# Fitting a nanobody to a predicted acetyltransferase

A surface that mixes nonpolar and charged side chains poses a double problem: a binder must cover the greasy parts without stranding polar groups away from water. The largely helical site considered here, on a predicted acetyltransferase from Actinomycetes, was of this kind.

Target sequence: MIALVLPAHDRRDSWLESVREFAGATLHGYATFGFEADALADSATFDRWLAREVAQRTEGQDGFVPATVFWIVDDAAPERVLGSIHLRHELNDWLLADGGHVGYGIRPSARGRGVATAALALVIDEARVMGIDRLLLICDADNPASRATIVAAGGELEDVRGAYERYWIRLT

Starting nanobody (VHH): EVQLVESGGGVVQPGGSLRLSCVASRIPKLSPLFAWYRQTPGNQRDWLATIRADGKTIYADSVKGRFTVSRDNAKNTVYLQMNSLRPEDTALYYCRDGVVLYWGQGTLVTVSS

The predicted pose of the binder on its target:
């Protein structure tokens, strides 16, 4: 069964393996903005990233909104990180237009198994508990996998802005 | 690391009331997000209510109007006032720190005659 956990040292090595699997592709949902992917293998760099993400849960850091990054695991093998999903607790103007509330990325070796769909459902539960009334999800217009995930979670299309489709999921 | 201790559970008749407490320790102040859940044997924990640092509260439909969540920041304590209790409210009740996602050990509420 898919579960969400908070980043911590006990899964650091598996998480780093997941980062390397992307092979330089964009780490959607990993919340690594401001850190080089290769540099996160360094223990001190990882500690700085983790400390930032811990602080981000209660107050926005460096001009960002409050947010929570989760690591995605399967209870059957809970030591292995399958990917990451990032929940922003509110929207600023940029997120309203372009970023949305939620970003996620599944390591290549774990794709095609419903992991993203299950992780999004769990993040919706967390958002509801936080009192968020609706979630904005944005996908590229040419990304049928992401669109299917959003629609399966109850996403309703608001509009299309250039190359992006913007969906709302109502939580109340 | 934070430690959460629930108390105030017990046996009460249908229609009765109980007040649960959740005391947070090993932190300098209450987390900005706390929630109450309950669990019956063999089931997942059900979310009941949330209270935020600004005092805003959110309730699950199953308890809205009967349960009230509150917080006392000076005492590092979150409360759940439960009124008009029914046999289906019998469960183990947990508080949860919604920022670090830590659970208490739970307090048992039994509603029976």
């Amino acid at each position: 069964m898919i579960a969400l956990v908070l980043p911590a040292h006990d899964r650091r090595d598996s998480w780093l393996e997941s980062v390397r699997e992307f092979a330089g592709a964009t780490l959607h949902g990993y919340a690594t903005f401001g850190f080089e992917a290769d540099a996160l293998a360094d223990s001190a760099t990882f500690d700085r990233w983790l400390a930032r993400e811990v602080a981000q849960r209660t107050e926005g850091q460096d001009g960002f909104v409050p947010a929570t990054v989760f690591w995605i695991v399967d209870d059957a093998a809970p030591e292995r990180v399958l990917g990451s999903i990032h929940l922003r607790h509110e929207l600023n103007d940029w997120l309203l237009a372009d970023g949305g509330h939620v970003g996620y990325g599944i390591r290549p070796s774990a794709r095609g198994r419903g992991v993203a769909t299950a992780a999004l459902a769990l993040v919706i539960d967390e958002a509801r508990v936080m009192g968020i009334d609706r979630l904005l999800l944005i996908c590229d217009a040419d990304n049928p996998a992401s669109r299917a995930t959003i629609v399966a979670a109850g996403g309703e299309l608001e509009d299309v802005r250039g190359a992006y489709e913007r969906y709302w999921i109502r939580l109340t | 690391e934070v430690q959460l201790v629930e108390s105030g559970g017990g046996v009460v008749q249908p229609g009765g009331s109980l007040r649960l407490s959740c005391v947070a320790s090993r932190i300098p102040k209450l987390s900005p997000l706390f929630a109450w859940y309950r669990q019956t044997p063999g089931n997942q924990r059900d979310w009941l209510a949330t209270i935020r640092a600004d005092g805003k509260t959110i309730y699950a439909d199953s308890v809205k109007g009967r349960f009230t969540v509150s917080r006392d920041n000076a005492k590092n304590t979150v409360y759940l006032q439960m009124n008009s209790l029914r046999p289906e409210d019998t469960a183990l009740y947990y508080c949860r720190d919604g920022v670090v996602l830590y659970w208490g050990q739970g307090t048992l509420v039994t509603v029976s005659s």

Nothing was measured at the bench, and every structure and effect on binding was a model's prediction. Each substitution was made in the best design so far, the incumbent, and judged against it. Residues were numbered sequentially along each chain rather than by an antibody convention.

## 1. Leu33→Ile

Binder Leu33, in CDR1, rested against target Met130. The binder with Leu33→Ile was predicted to be a weaker hit than the incumbent. It could not be placed reliably on the target, so contacts offered no explanation for the cost of this conservative change.

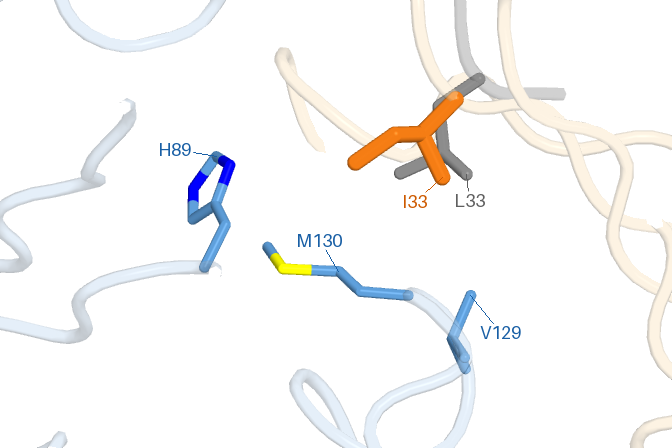
Leu33→Ile, with the old side chain in gray, the new one in orange, and target His89, Val129 and Met130 in blue. Dashes in these pictures mark polar contacts in a single prediction; a bond that most other predictions lack is treated as absent in the text.

## 2. Ala35→Glu

Binder Ala35, also in CDR1, only grazed target Val129. Scoring Ala35→Glu suggested poorer predicted binding. No dependable pose emerged, but a larger, charged side chain plausibly sat badly beside a nonpolar valine.

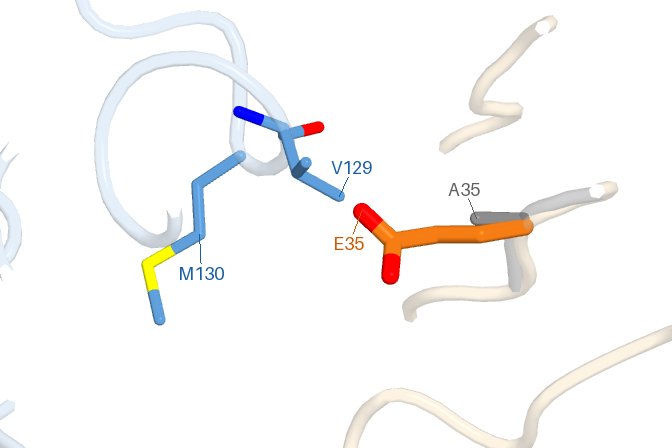
Ala35→Glu, laid onto the earlier design's pose, with target Val129 and Met130.

## 3. Pro32→Trp

Pro32 of the binder's CDR1 lay against target Thr58. Given Pro32→Trp, predicted binding dropped. The arrangement of the complex became uncertain; the indole may have been too bulky, or the loop may have needed proline's rigidity.

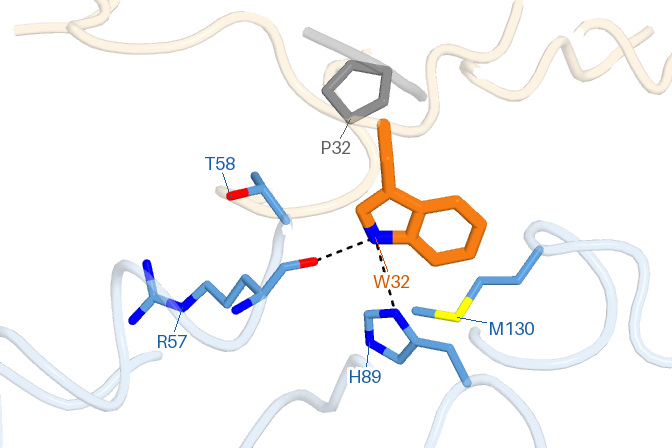
Pro32→Trp, with target Arg57, Thr58, His89 and Met130.

## 4. Val100→Asp

In CDR3, binder Val100 made only glancing contact with target Leu6 and Arg57. The binder with Val100→Asp was a stronger predicted hit and became the incumbent. Asp100 formed a salt bridge with Arg57, and binder Val99 gained a backbone hydrogen bond to the same arginine. The gain probably came from exchanging a marginal nonpolar contact for a complementary charge.

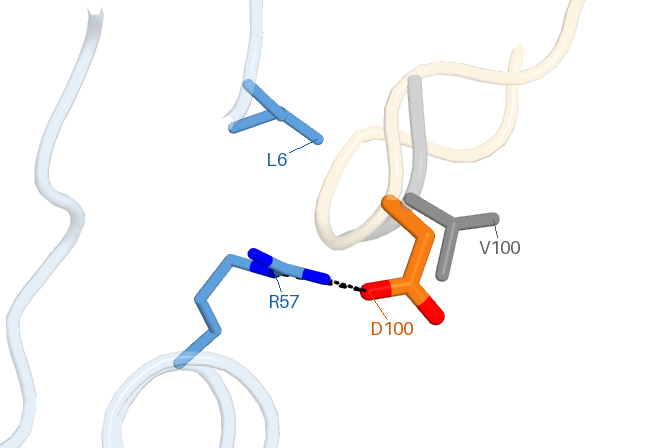
Val100→Asp, with target Leu6 and Arg57.

## 5. Val99→Thr

Besides making that backbone hydrogen bond, binder Val99 packed against target Arg57 and Thr58. Modelling Val99→Thr suggested far poorer binding. The variant had no trustworthy pose. Threonine has nearly the shape of valine but replaces a methyl with a hydroxyl, which implied that nonpolar character mattered here.

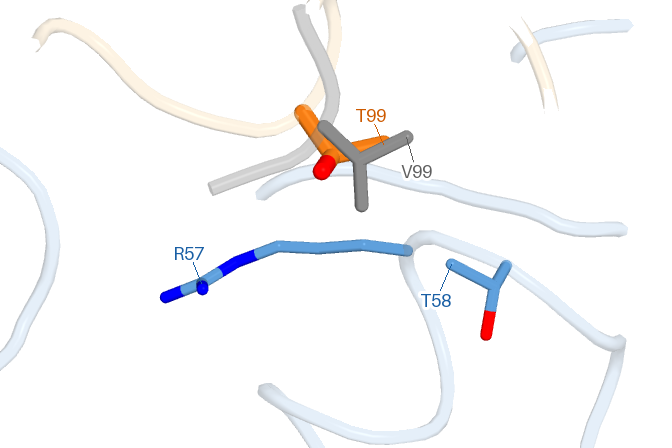
Val99→Thr, with target Arg57 and Thr58.

## 6. Lys56→Ser

In the incumbent's CDR2, Lys56 donated a hydrogen bond to the backbone of target Gly131. With Lys56→Ser, computed binding fell. Serine, presumably too short to reach, made no lasting contact with the target. Binder Arg52 gained a hydrogen bond to the backbone of target Met130, apparently without making up the loss.

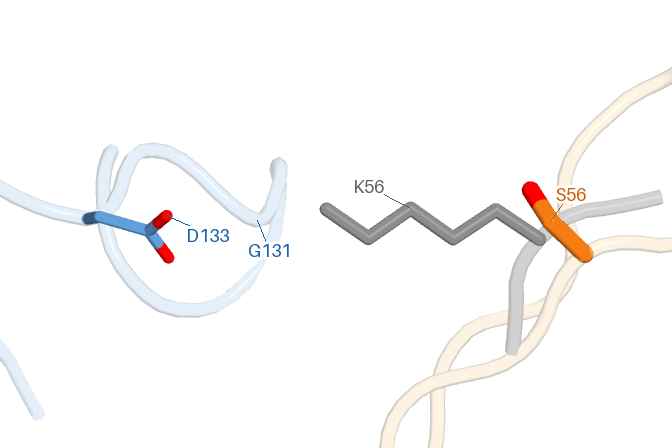
Lys56→Ser, with target Gly131 and Asp133.

## 7. Thr50→Leu

Binder Thr50, in CDR2, was hydrogen-bonded to the backbone of target Val129. The binder with Thr50→Leu was predicted to be a much weaker hit than the incumbent. Its position on the target was unresolved. Leucine has no hydroxyl with which to keep the bond, and its extra bulk may also have crowded the target's main chain.

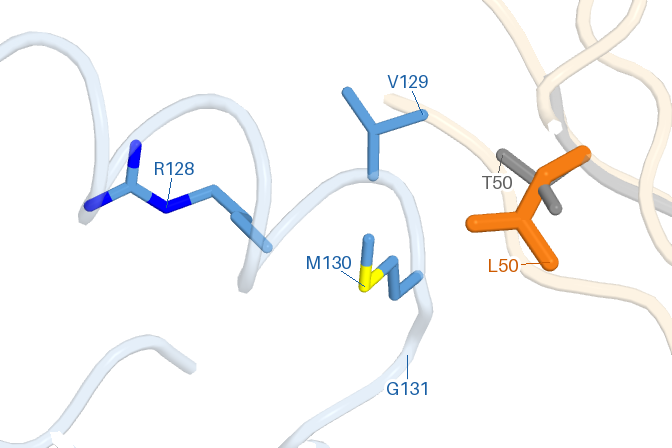
Thr50→Leu, laid onto the earlier design's pose, with target Arg128, Val129, Met130 and Gly131.

## 8. Val99→Tyr

This round returned to binder Val99 and its contacts with target Arg57 and Thr58. Scoring Val99→Tyr pointed to far poorer predicted binding. No convincing complex was found. Taken with the threonine result, this suggested a need for a side chain that was both compact and nonpolar.

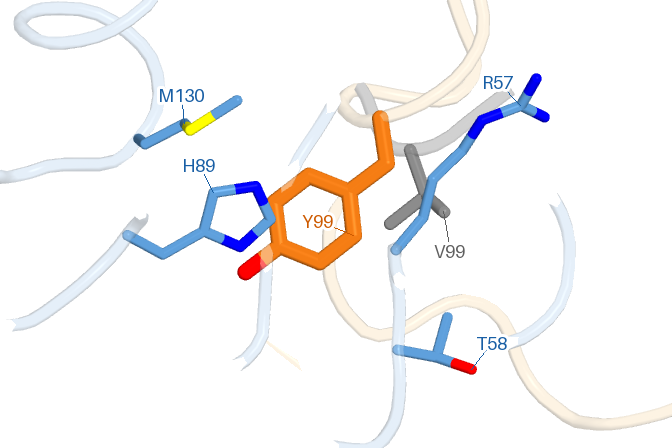
Val99→Tyr, with target Arg57, Thr58, His89 and Met130.

## 9. Gly98→Asp

Binder Gly98, in CDR3, scarcely reached target Met130. Given Gly98→Asp, predicted binding dropped steeply. The pose was too uncertain to interpret, but a carboxylate would probably pay heavily for shedding water beside target Val129 and Met130.

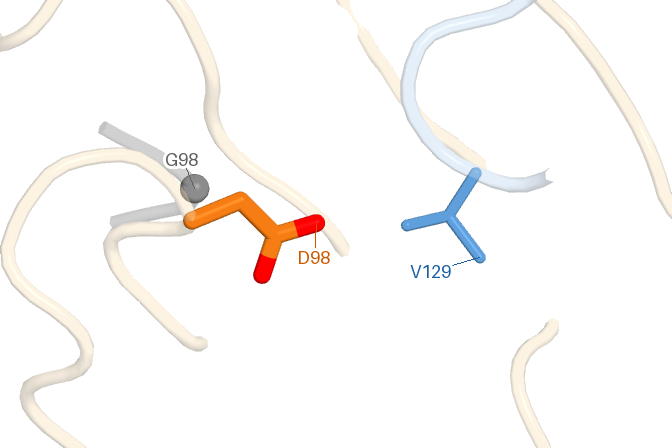
Gly98→Asp, with target Val129.

## 10. Gly98→Val

The same binder glycine, with its slight touch on target Met130, was next replaced by valine. The binder with Gly98→Val was a stronger predicted hit and took over as incumbent, retaining Asp100. Val98 nestled against target Val129 and Met130. Two hydrogen bonds were lost, from binder Lys56 to target Gly131 and from the binder's Val99 backbone to target Arg57, but the added nonpolar burial seemingly outweighed them. Aspartate's difficulty had therefore more likely been charge than lack of room.

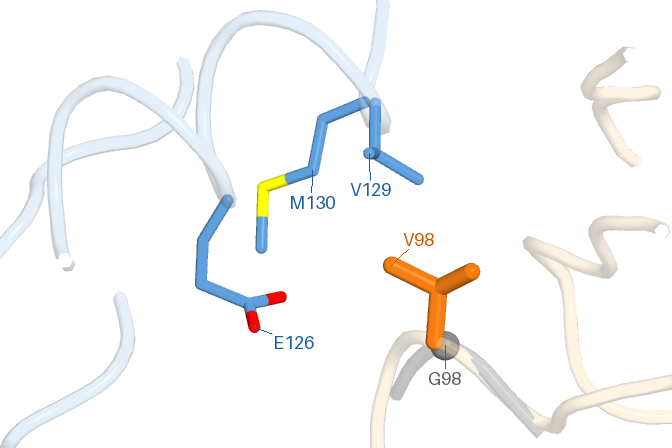
Gly98→Val, with target Glu126, Val129 and Met130.

## 11. Arg96→Gln

Arg96 of the binder's CDR3 formed a salt bridge with target Glu126. Modelling Arg96→Gln suggested much poorer binding. Glutamine held no steady contact with the target, implying that a neutral polar group could not stand in for the guanidinium.

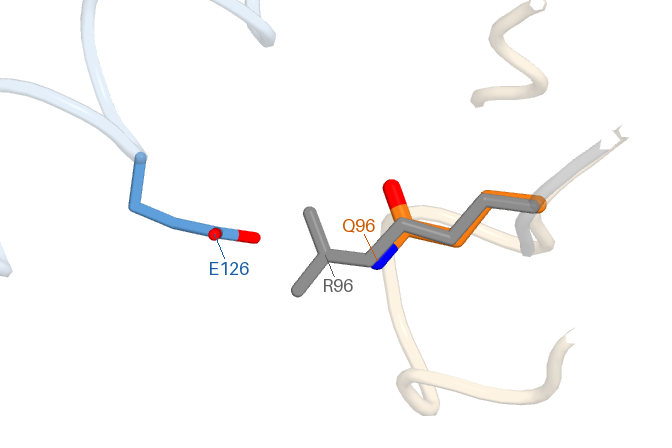
Arg96→Gln, with target Glu126.

## 12. Arg96→Asn

Binder Arg96, the partner of target Glu126, was then exchanged for a shorter amide. With Arg96→Asn, computed binding fell sharply. Asparagine likewise failed to engage the target consistently, probably because it had neither arginine's charge nor its reach.

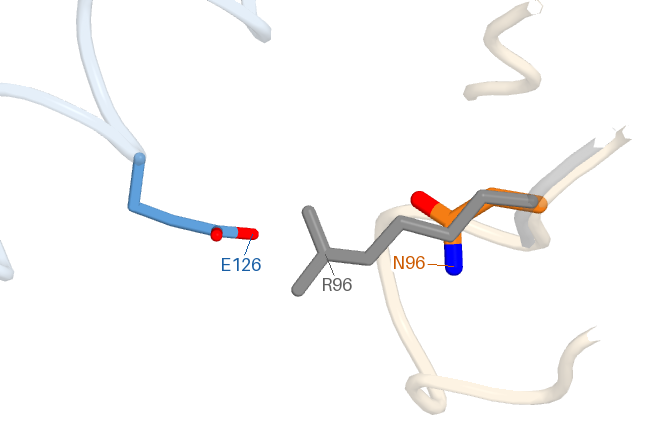
Arg96→Asn, with target Glu126.

## 13. Arg96→Gly

This substitution removed altogether the binder side chain that paired with target Glu126. The binder with Arg96→Gly was predicted to be a far weaker hit than the incumbent. It settled into no reliable pose. All three replacements removed the positive charge, making the lost salt bridge the likeliest common cause.

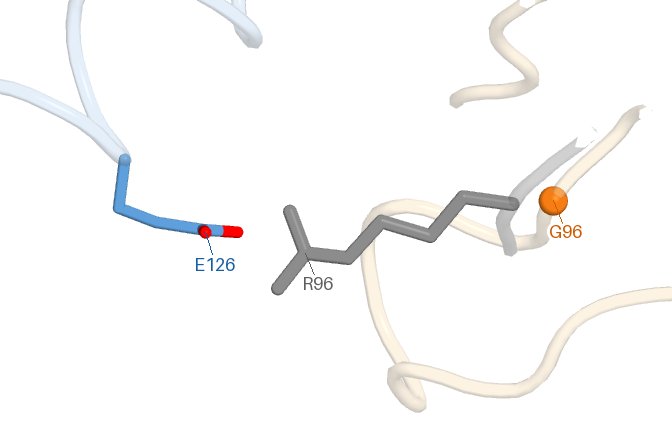
Arg96→Gly, with target Glu126.

## 14. Asp100→Trp

Binder Asp100 held the salt bridge to target Arg57. Scoring Asp100→Trp suggested poorer predicted binding. Tryptophan did lie against target Val54 and Arg57, but, as with the original valine, nonpolar contact appeared to be worth less here than an ion pair.

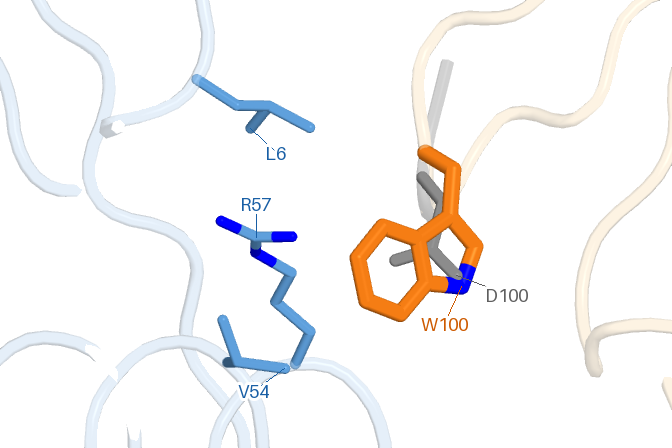
Asp100→Trp, with target Leu6, Val54 and Arg57.

## 15. Leu33→Ile

Binder Leu33 still rested on target Met130 when the substitution from round 1 was repeated, now alongside Val98 and Asp100. Given Leu33→Ile, predicted binding rose, and the variant became the incumbent. Ile33 kept the Met130 contact, and binder Lys56 regained its hydrogen bond to the backbone of target Gly131. The contacts did not fully explain the reversal. Perhaps isoleucine's branching fitted only once the altered CDR3 also packed against Met130. A verdict on a substitution evidently depended on the sequence around it.

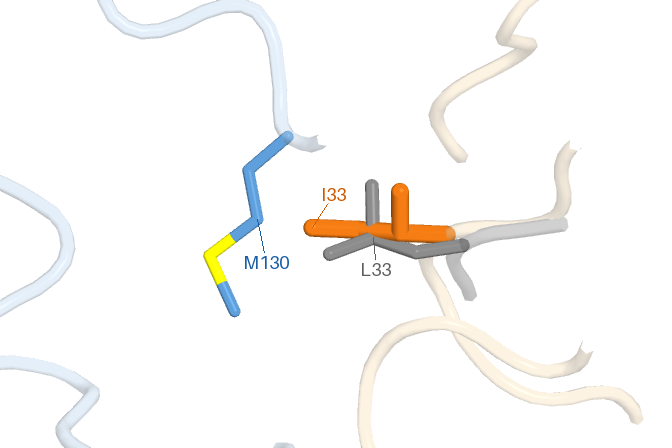
Leu33→Ile, with target Met130.

## The resulting design

The best design carried Leu33→Ile/Gly98→Val/Val100→Asp. It was predicted to bind far better than the starting nanobody, through a confidently modelled interface.

Final sequence: EVQLVESGGGVVQPGGSLRLSCVASRIPKLSPIFAWYRQTPGNQRDWLATIRADGKTIYADSVKGRFTVSRDNAKNTVYLQMNSLRPEDTALYYCRDVVDLYWGQGTLVTVSS

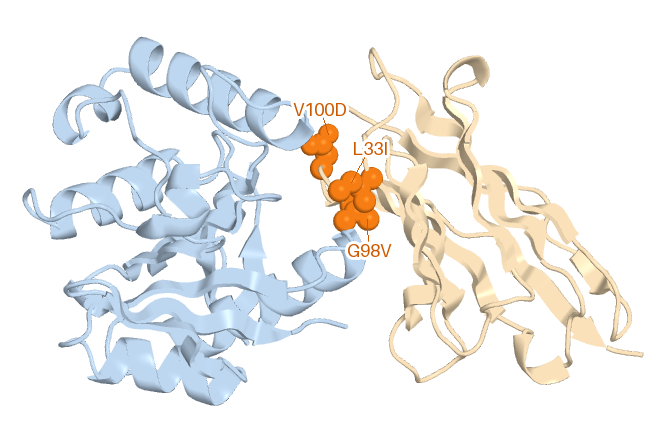
The whole final complex, with the target in pale blue, the binder in pale orange, and the side chains changed by Leu33→Ile/Gly98→Val/Val100→Asp as orange spheres.

## What the target asked of a binder

The predictions favored nonpolar cover for target Val129 and Met130, supplied by binder Val98, framework Trp47 and an aliphatic residue at position 33, where isoleucine was preferred only in the later background. Around this patch they favored complementary charges: binder Arg96 opposite target Glu126, and binder Asp100 opposite target Arg57. They also preferred compact, nonpolar Val99 against that arginine and Pro32 against target Thr58, together with hydrogen bonds from binder Thr50 and Lys56 to the target's backbone.

In the final model, Lys56 also paired with target Asp133. Binder Lys29 paired with target Glu59, binder Arg52 bonded to the backbone of target Met130, and binder Leu101 covered target Leu6 and Phe70, although these three positions, like Trp47, were never varied.

The predictions disfavored acids at binder positions 35 and 98, large aromatics at 32, 99 and 100, a hydroxyl at 99, and the loss of the polar groups at 50, 56 and 96.